Interviewer: An isoleucine on a helix of our target, heat shock protein 15, sits among the starting nanobody's hydrophobic side chains.

The target sequence is: MEKNDGVRLDRWLWSARFFKTRQNAADAVRSGRVLINEQRTKPAKTVRTGDKLQIRKAAFRYLIEVTVLTEKRVGPAIAASLYRESDESLQARRTLQEQMKAQRSSTRIQKGRPSKRDRRLIERLHGRGH

The starting binder, numbered sequentially along its chain, is: QVQLVESGGGLVQAGGSLRLSCAASGRTFSIVLMAWFRQAPGKEREFVAAVYKSGSTNYADSVKGRFTISRDNAKNTVFLQMNSLKPEDTAVYYCAALLSVRRGGSFWIYVYWGQGTQVTVSS

The two are predicted to dock like this:
Amino acid sequence: MEKNDGVRLDRWLWSARFFKTRQNAADAVRSGRVLINEQRTKPAKTVRTGDKLQIRKAAFRYLIEVTVLTEKRVGPAIAASLYRESDESLQARRTLQEQMKAQRSSTRIQKGRPSKRDRRLIERLHGRGH
Amino acid sequence: QVQLVESGGGLVQAGGSLRLSCAASGRTFSIVLMAWFRQAPGKEREFVAAVYKSGSTNYADSVKGRFTISRDNAKNTVFLQMNSLKPEDTAVYYCAALLSVRRGGSFWIYVYWGQGTQVTVSS
């Protein structure tokens, strides 16, 4: 049973609007797309204020700190206040976006397939975030 | 149970500055953050800045580097220093206090809003 000073991770992720449904949030946690304090976990893991989350969505990674606990899904404006994303996280996403654009343009101009190094870079961008 | 009084709005030329203040009174024990939101005509209310019980702060991308939220530790008062104002910053600015309280074993969010103060930035 959940303690009074925490919220289930899957519930919090849904409440803060990272995922459209609670089931989507739970699936993301089970598949390792959501880490808490740098570790894999379960949907039922209790999250508390100050916990650091890594959230993978599509090609991007979000690094956030939980600032407010709630079990109710809030509107988009209020959701922005429930966590704090670091400037480093934002910058890493922007850098990744630029790399993906440059790689796509370069590959389309050149005849032939990407090298092994290019494939590893592409995989890192999809899985690692920077 | 929480009352919020805003002040400091007005008309200013682009590039200018304004300082908003918000004083909270009443049952303030459960406040976990105080924040500023804004709403321009025909648009949805949006988050601007917050200061948390811990003292940490959070800003919307559109205002980072230009706006600073701060708190007077001697009073339940928060300020929003707005520098380098742009016409796009024109809006009614609302102070908000968010309470996260446990009821029946669940966390509930309650939001108290001020009346709003108009900020108009002329070009």

How do they meet?

Designer: That isoleucine, target I78, touches binder framework residues F37 and W113, plus L98 and V111 in the CDR3 loop. CDR3 also follows target L69 to K72, while CDR2 lies near target S81. All structures and outcomes here are computed predictions, untested by experiment.

Interviewer: What does the first change, S100P in CDR3, do?

Designer: The serine hydrogen-bonds to the backbone of target L69. Proline is predicted to impair binding severely, leaving no reliable pose. It lacks the hydroxyl and restricts the backbone, and either could matter.

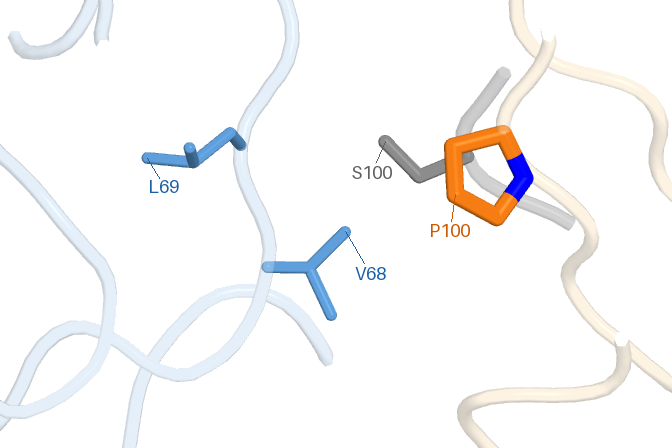
S100P overlaid on the earlier pose near target V68 and L69, with the old side chain gray, the new orange and the target blue. Each close-up shows one of several predicted models, with close polar atoms joined by dashes; the description keeps to bonds found in a majority of the models.

Interviewer: And R102S with F107H, in the same loop?

Designer: R102 bonds to target N4's backbone, while F107 lies against target V7, L69 and T70 and pairs backbones with E71. Predicted binding is greatly impaired. The complex becomes uncertain, and neither change can be blamed alone.

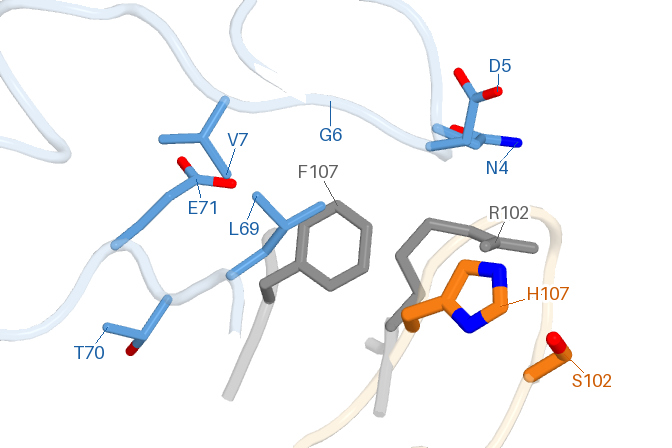
F107H and R102S on the earlier pose, near target N4, V7 and E71.

Interviewer: What about neighbouring V101R?

Designer: The valine has no lasting target contact. This change is predicted to improve binding, giving the best design so far, on which the next step builds. Arginine finds no steady partner either, so contacts don't explain the gain.

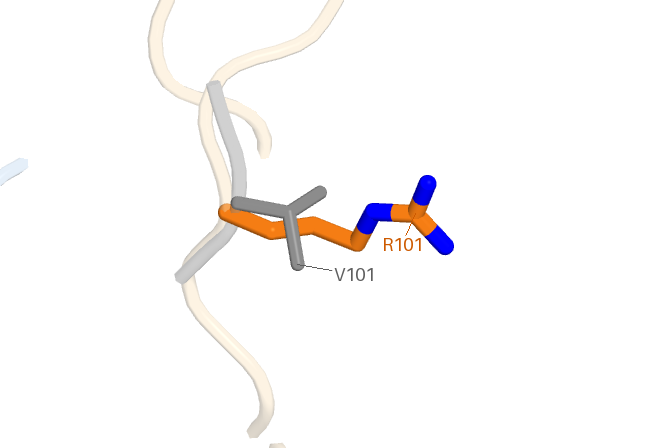
V101R, with no target residue near enough to draw.

Interviewer: How does F107N fare?

Designer: The ring covers target D5 to V7, L69 and T70. Replacing it is predicted to impair binding sharply. Asparagine keeps target V7 and the E71 bonds, but the pose shifts and binder S100 loses its hydrogen bond. It is probably too short to span this patch.

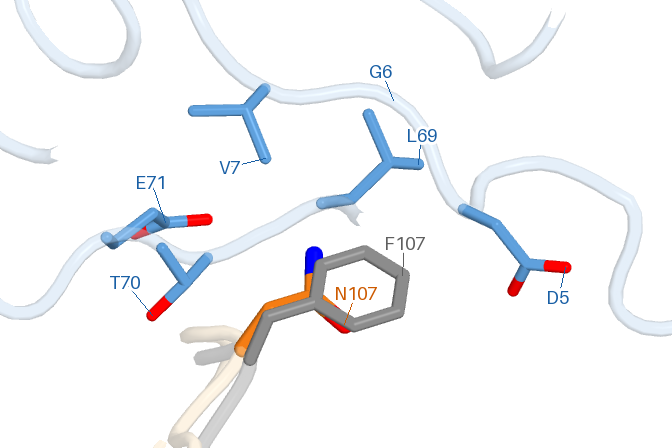
F107N beside target V7, L69, T70 and E71.

Interviewer: And L33N, in CDR1?

Designer: Leucine only brushes target V68 and S81. Even so, the change is predicted to impair binding heavily, with no dependable placement. Perhaps a polar amide is costly to shield from water here.

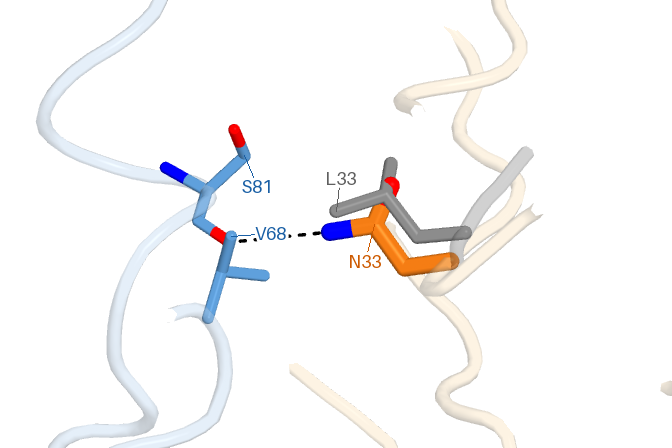
L33N near target V68 and S81.

Interviewer: What happens with I109T and V111I in CDR3?

Designer: I109 rests on target T70, and V111 on target I78. The pair is predicted to impair binding. I111 keeps its partner, but T109 merely grazes target K72. New backbone bonds form to target L69, while binder S100 loses its bond and L98 leaves target I78, suggesting a less favorable loop arrangement.

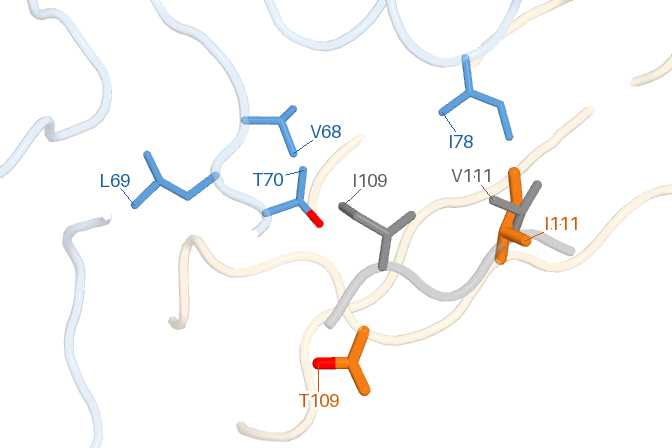
I109T and V111I near target T70 and I78.

Interviewer: And S100W with S106E?

Designer: In CDR3, S100 bonds to target L69 and S106 skims target E71. Modelled binding is badly impaired, and no clear pose emerges. Tryptophan might crowd the backbone, or glutamate might repel E71.

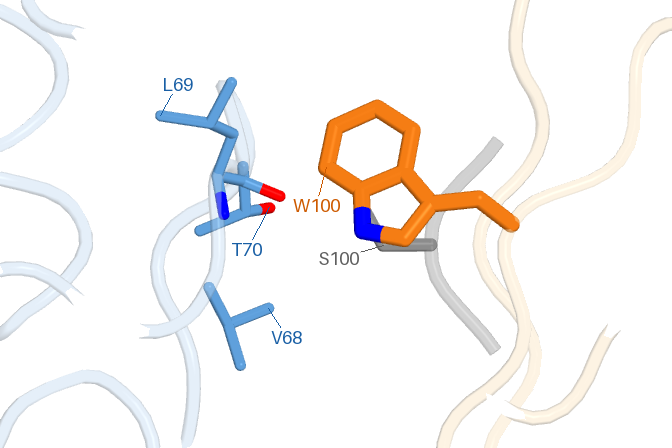
S100W on the earlier pose, beside target V68, L69 and T70.

Interviewer: This step combines L33Q, N58K, R102T and F107N. What follows?

Designer: N58, in CDR2, bonds to the backbones of target A80 and Y83. L33, R102 and F107 meet the target around V68, N4 and V7, respectively. The set is predicted to impair binding drastically, leaving the placement unresolved. F107N, already harmful alone, could be enough to explain that.

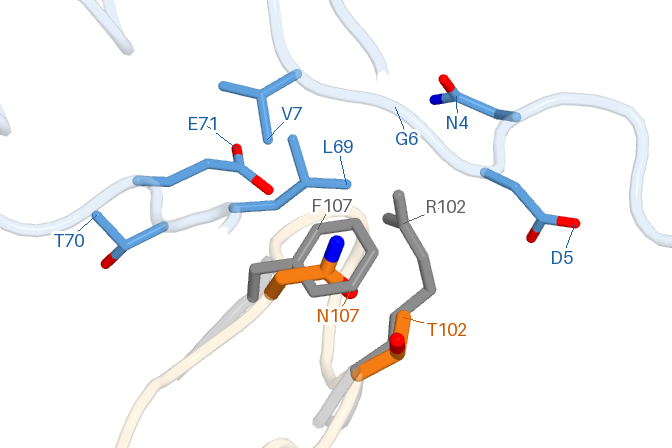
F107N and R102T on the earlier pose, near target N4, V7 and E71.

Interviewer: What of Y52F, N58D, L98F and S100A?

Designer: Y52, in CDR2, hydrogen-bonds to target T67 and the S81 backbone. N58 and S100 also bond to target backbone, and L98 touches target I78. Predicted binding is strongly impaired, without a trustworthy pose. Removing side-chain hydrogen-bond donors is a plausible cause.

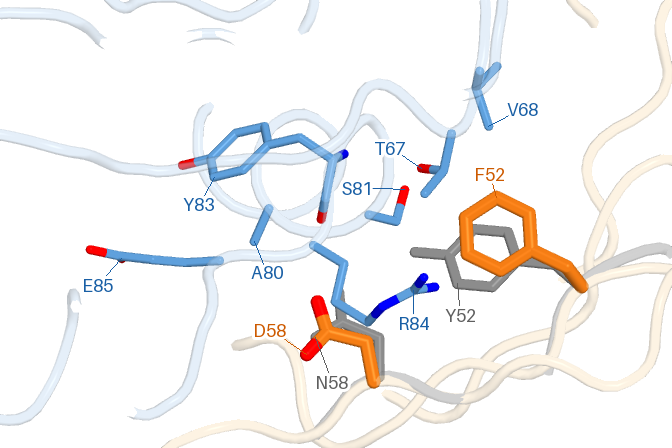
Y52F and N58D on the earlier pose, near target T67, S81 and Y83.

Interviewer: And N58Q with S100F?

Designer: Both original side chains are short and bond to target backbone, at A80 and Y83 or at L69. Enlarging them is predicted to impair binding severely. The new contacts are uncertain, but such close approaches may leave little spare room.

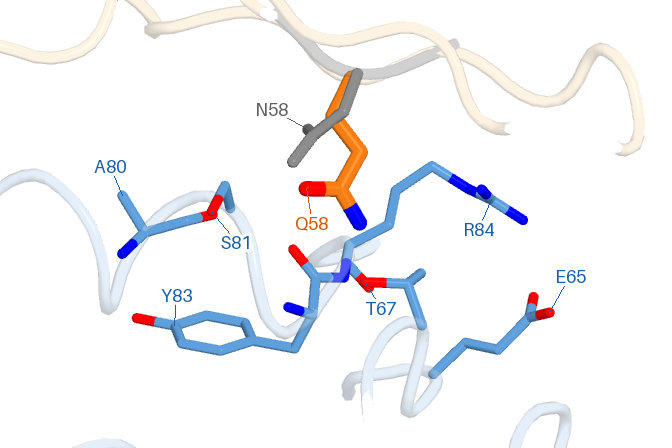
N58Q on the earlier pose, near target A80, Y83 and R84.

Interviewer: How about Y52V, S56Q, R102Y and S106Y?

Designer: Y52, S56 and R102 bond to target T67, R84 and N4, respectively, and S106 lightly meets target E71. These changes are expected to impair binding greatly. With no settled pose, lost polar contacts are only a guess at the cause.

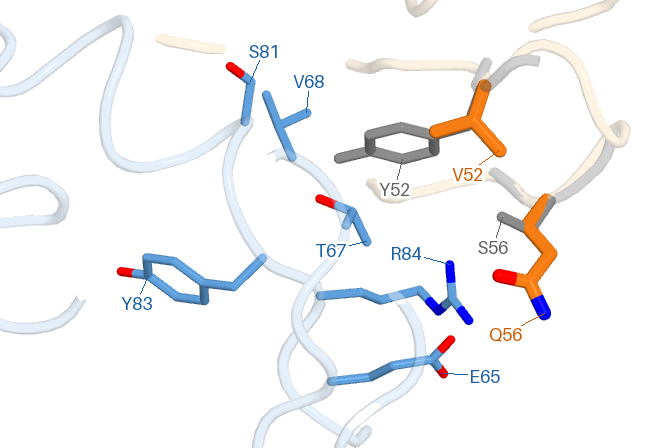
Y52V and S56Q on the earlier pose, near target T67, S81 and R84.

Interviewer: And V32S, L33I, Y52F and N58T?

Designer: V32 and L33 sit by target V68, while Y52 and N58 bond to the target around S81. Again, predicted binding is heavily impaired and the pose unclear. Disrupted CDR2 hydrogen bonds may be responsible, though nothing isolates them.

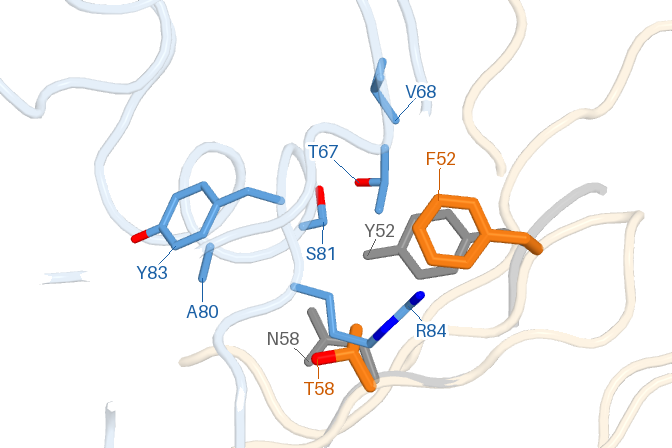
Y52F and N58T on the earlier pose, near target T67, A80 and S81.

Interviewer: What do F107R and W108E do in CDR3?

Designer: F107 covers the patch beside target D5, and W108 leans on target K72. Together the changes are predicted to improve binding, and both join V101R in the best design so far. R107 forms a salt bridge with target D5 and retains L69 and the E71 bonds. E108 bridges to target K72, and R102 to target E71. Matching charges probably help, even though S100's bond disappears.

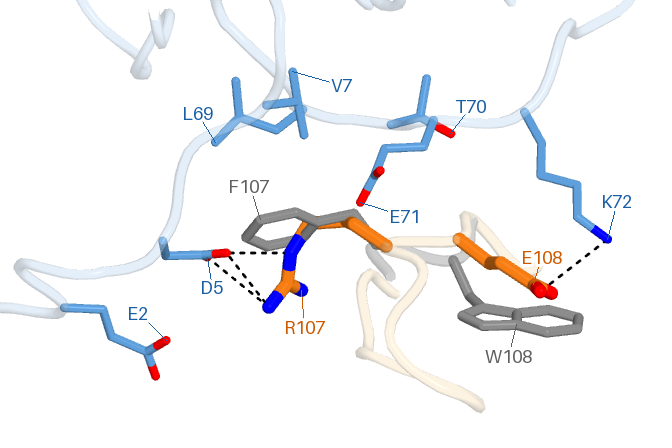
F107R and W108E near target D5, E71 and K72.

Interviewer: From there, what about R107N?

Designer: Arginine reaches target D5, L69 and E71. Asparagine is predicted to impair binding. It keeps L69 contact and backbone pairing with E71, but the D5 bridge goes, as does binder R102's bridge to E71. Arginine's reach and charge therefore seem useful, and it stays.

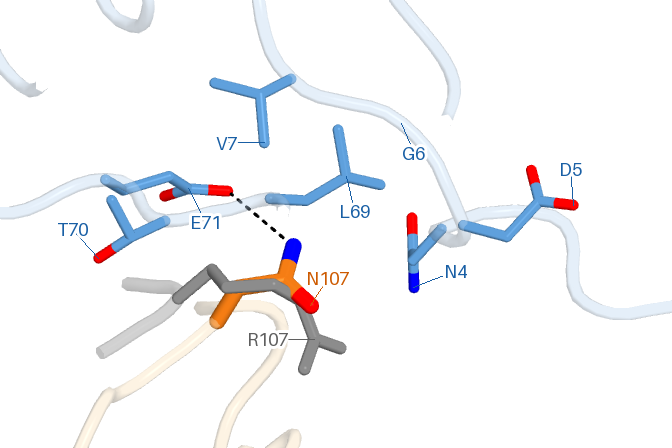
R107N near target D5, L69 and E71.

Interviewer: And S106Y alone?

Designer: Serine makes glancing contact with target E71 and K72. Predicted binding is essentially unchanged, so serine remains. Tyrosine lies against target R11 and E71, but binder R102 loses its E71 bridge, possibly cancelling the gain.

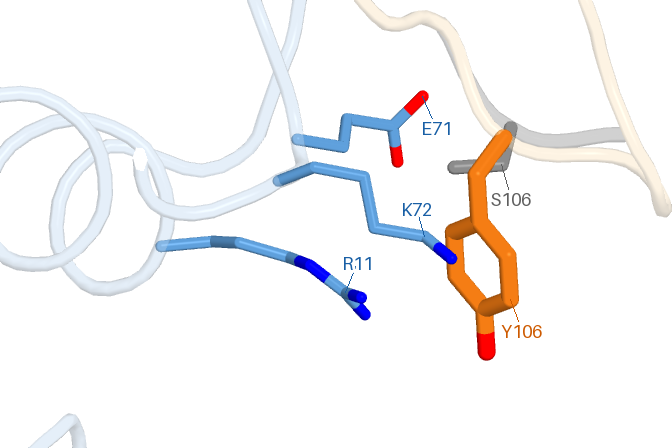
S106Y near target R11, E71 and K72.

Interviewer: What comes of Y52V, S100I, R102N and E108D?

Designer: Y52 bonds to target T67 and S81, and S100 grazes target L69. R102 bridges to target D5 and E71, and E108 to target K72. The combination is predicted to impair binding sharply. No convincing pose remains, perhaps because hydrogen bonds and charge pairs suffer together.

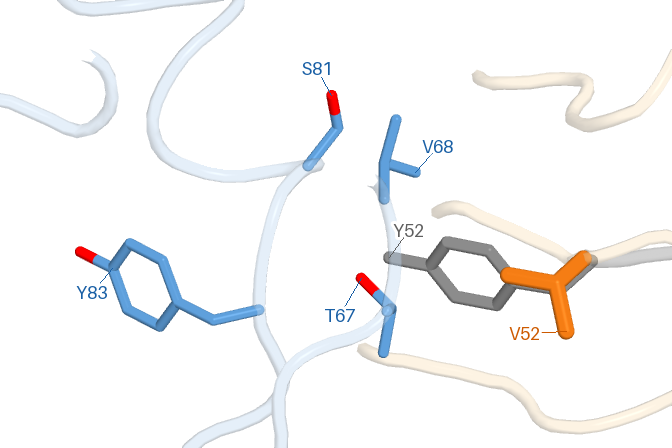
Y52V on the earlier pose, near target T67, V68 and S81.

Interviewer: And V32S, L33A, L98I and I109V?

Designer: V32 and, faintly, L33 touch target V68. L98 meets target I78, and I109 target V68 and T70. This step is predicted to improve binding and is kept. S32 and A33 have no lasting contacts, I98 brushes target V68 and S81, and V109 retains T70. S100 regains its bond, R102 bonds to target G6's backbone and R107 reaches target V7, though S56 loses target R84. Trimmed side chains may let CDR3 settle better, but no single change can take the credit.

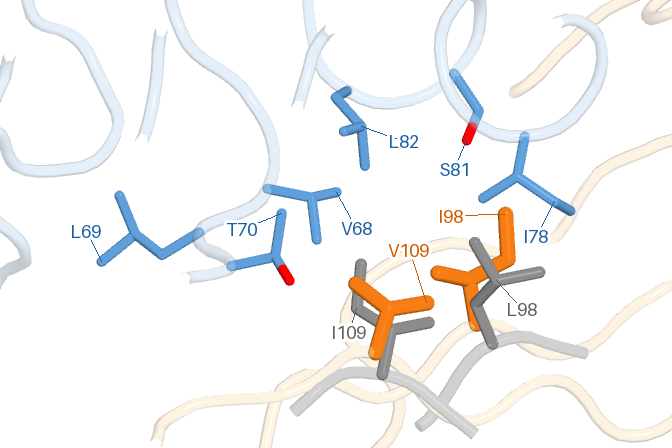
I109V and L98I near target V68, T70, I78 and S81.

Interviewer: Which design is best overall?

Designer: The one carrying V32S, L33A, L98I, V101R, F107R, W108E and I109V, which together are predicted to improve binding greatly over the start, with a confidently modelled interface.

Its sequence is: QVQLVESGGGLVQAGGSLRLSCAASGRTFSISAMAWFRQAPGKEREFVAAVYKSGSTNYADSVKGRFTISRDNAKNTVFLQMNSLKPEDTAVYYCAAILSRRRGGSREVYVYWGQGTQVTVSS

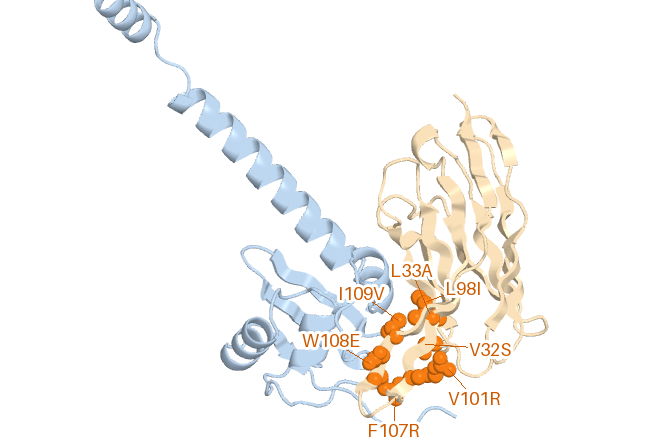
The whole final complex, target pale blue and binder pale orange, with side chains that differ from the start as orange spheres.

Interviewer: So what does this target want from a binder?

Designer: The predictions favor hydrophobic cover for its helix, with binder F37, V111 and W113 around target I78 and F47 over target A80 and S81. Binder D61 and K64 pair with target R94 and D87, although no step probes these framework positions.

Along the target's exposed backbone, they favor hydrogen-bond donors: binder Y52, N58 and a small S100. Every variant altering these fares much worse, though only S100P is isolated.

In CDR3, they favor arginines at 102 and 107 facing the acidic patch of target E2, D5 and E71, with glutamate at 108 beside target K72 and a compact hydrophobic residue at 109 on target T70. Arginine at 101 helps for unclear reasons. They argue against proline at binder position 100, probably bulk there too, and asparagine at 33 or 107.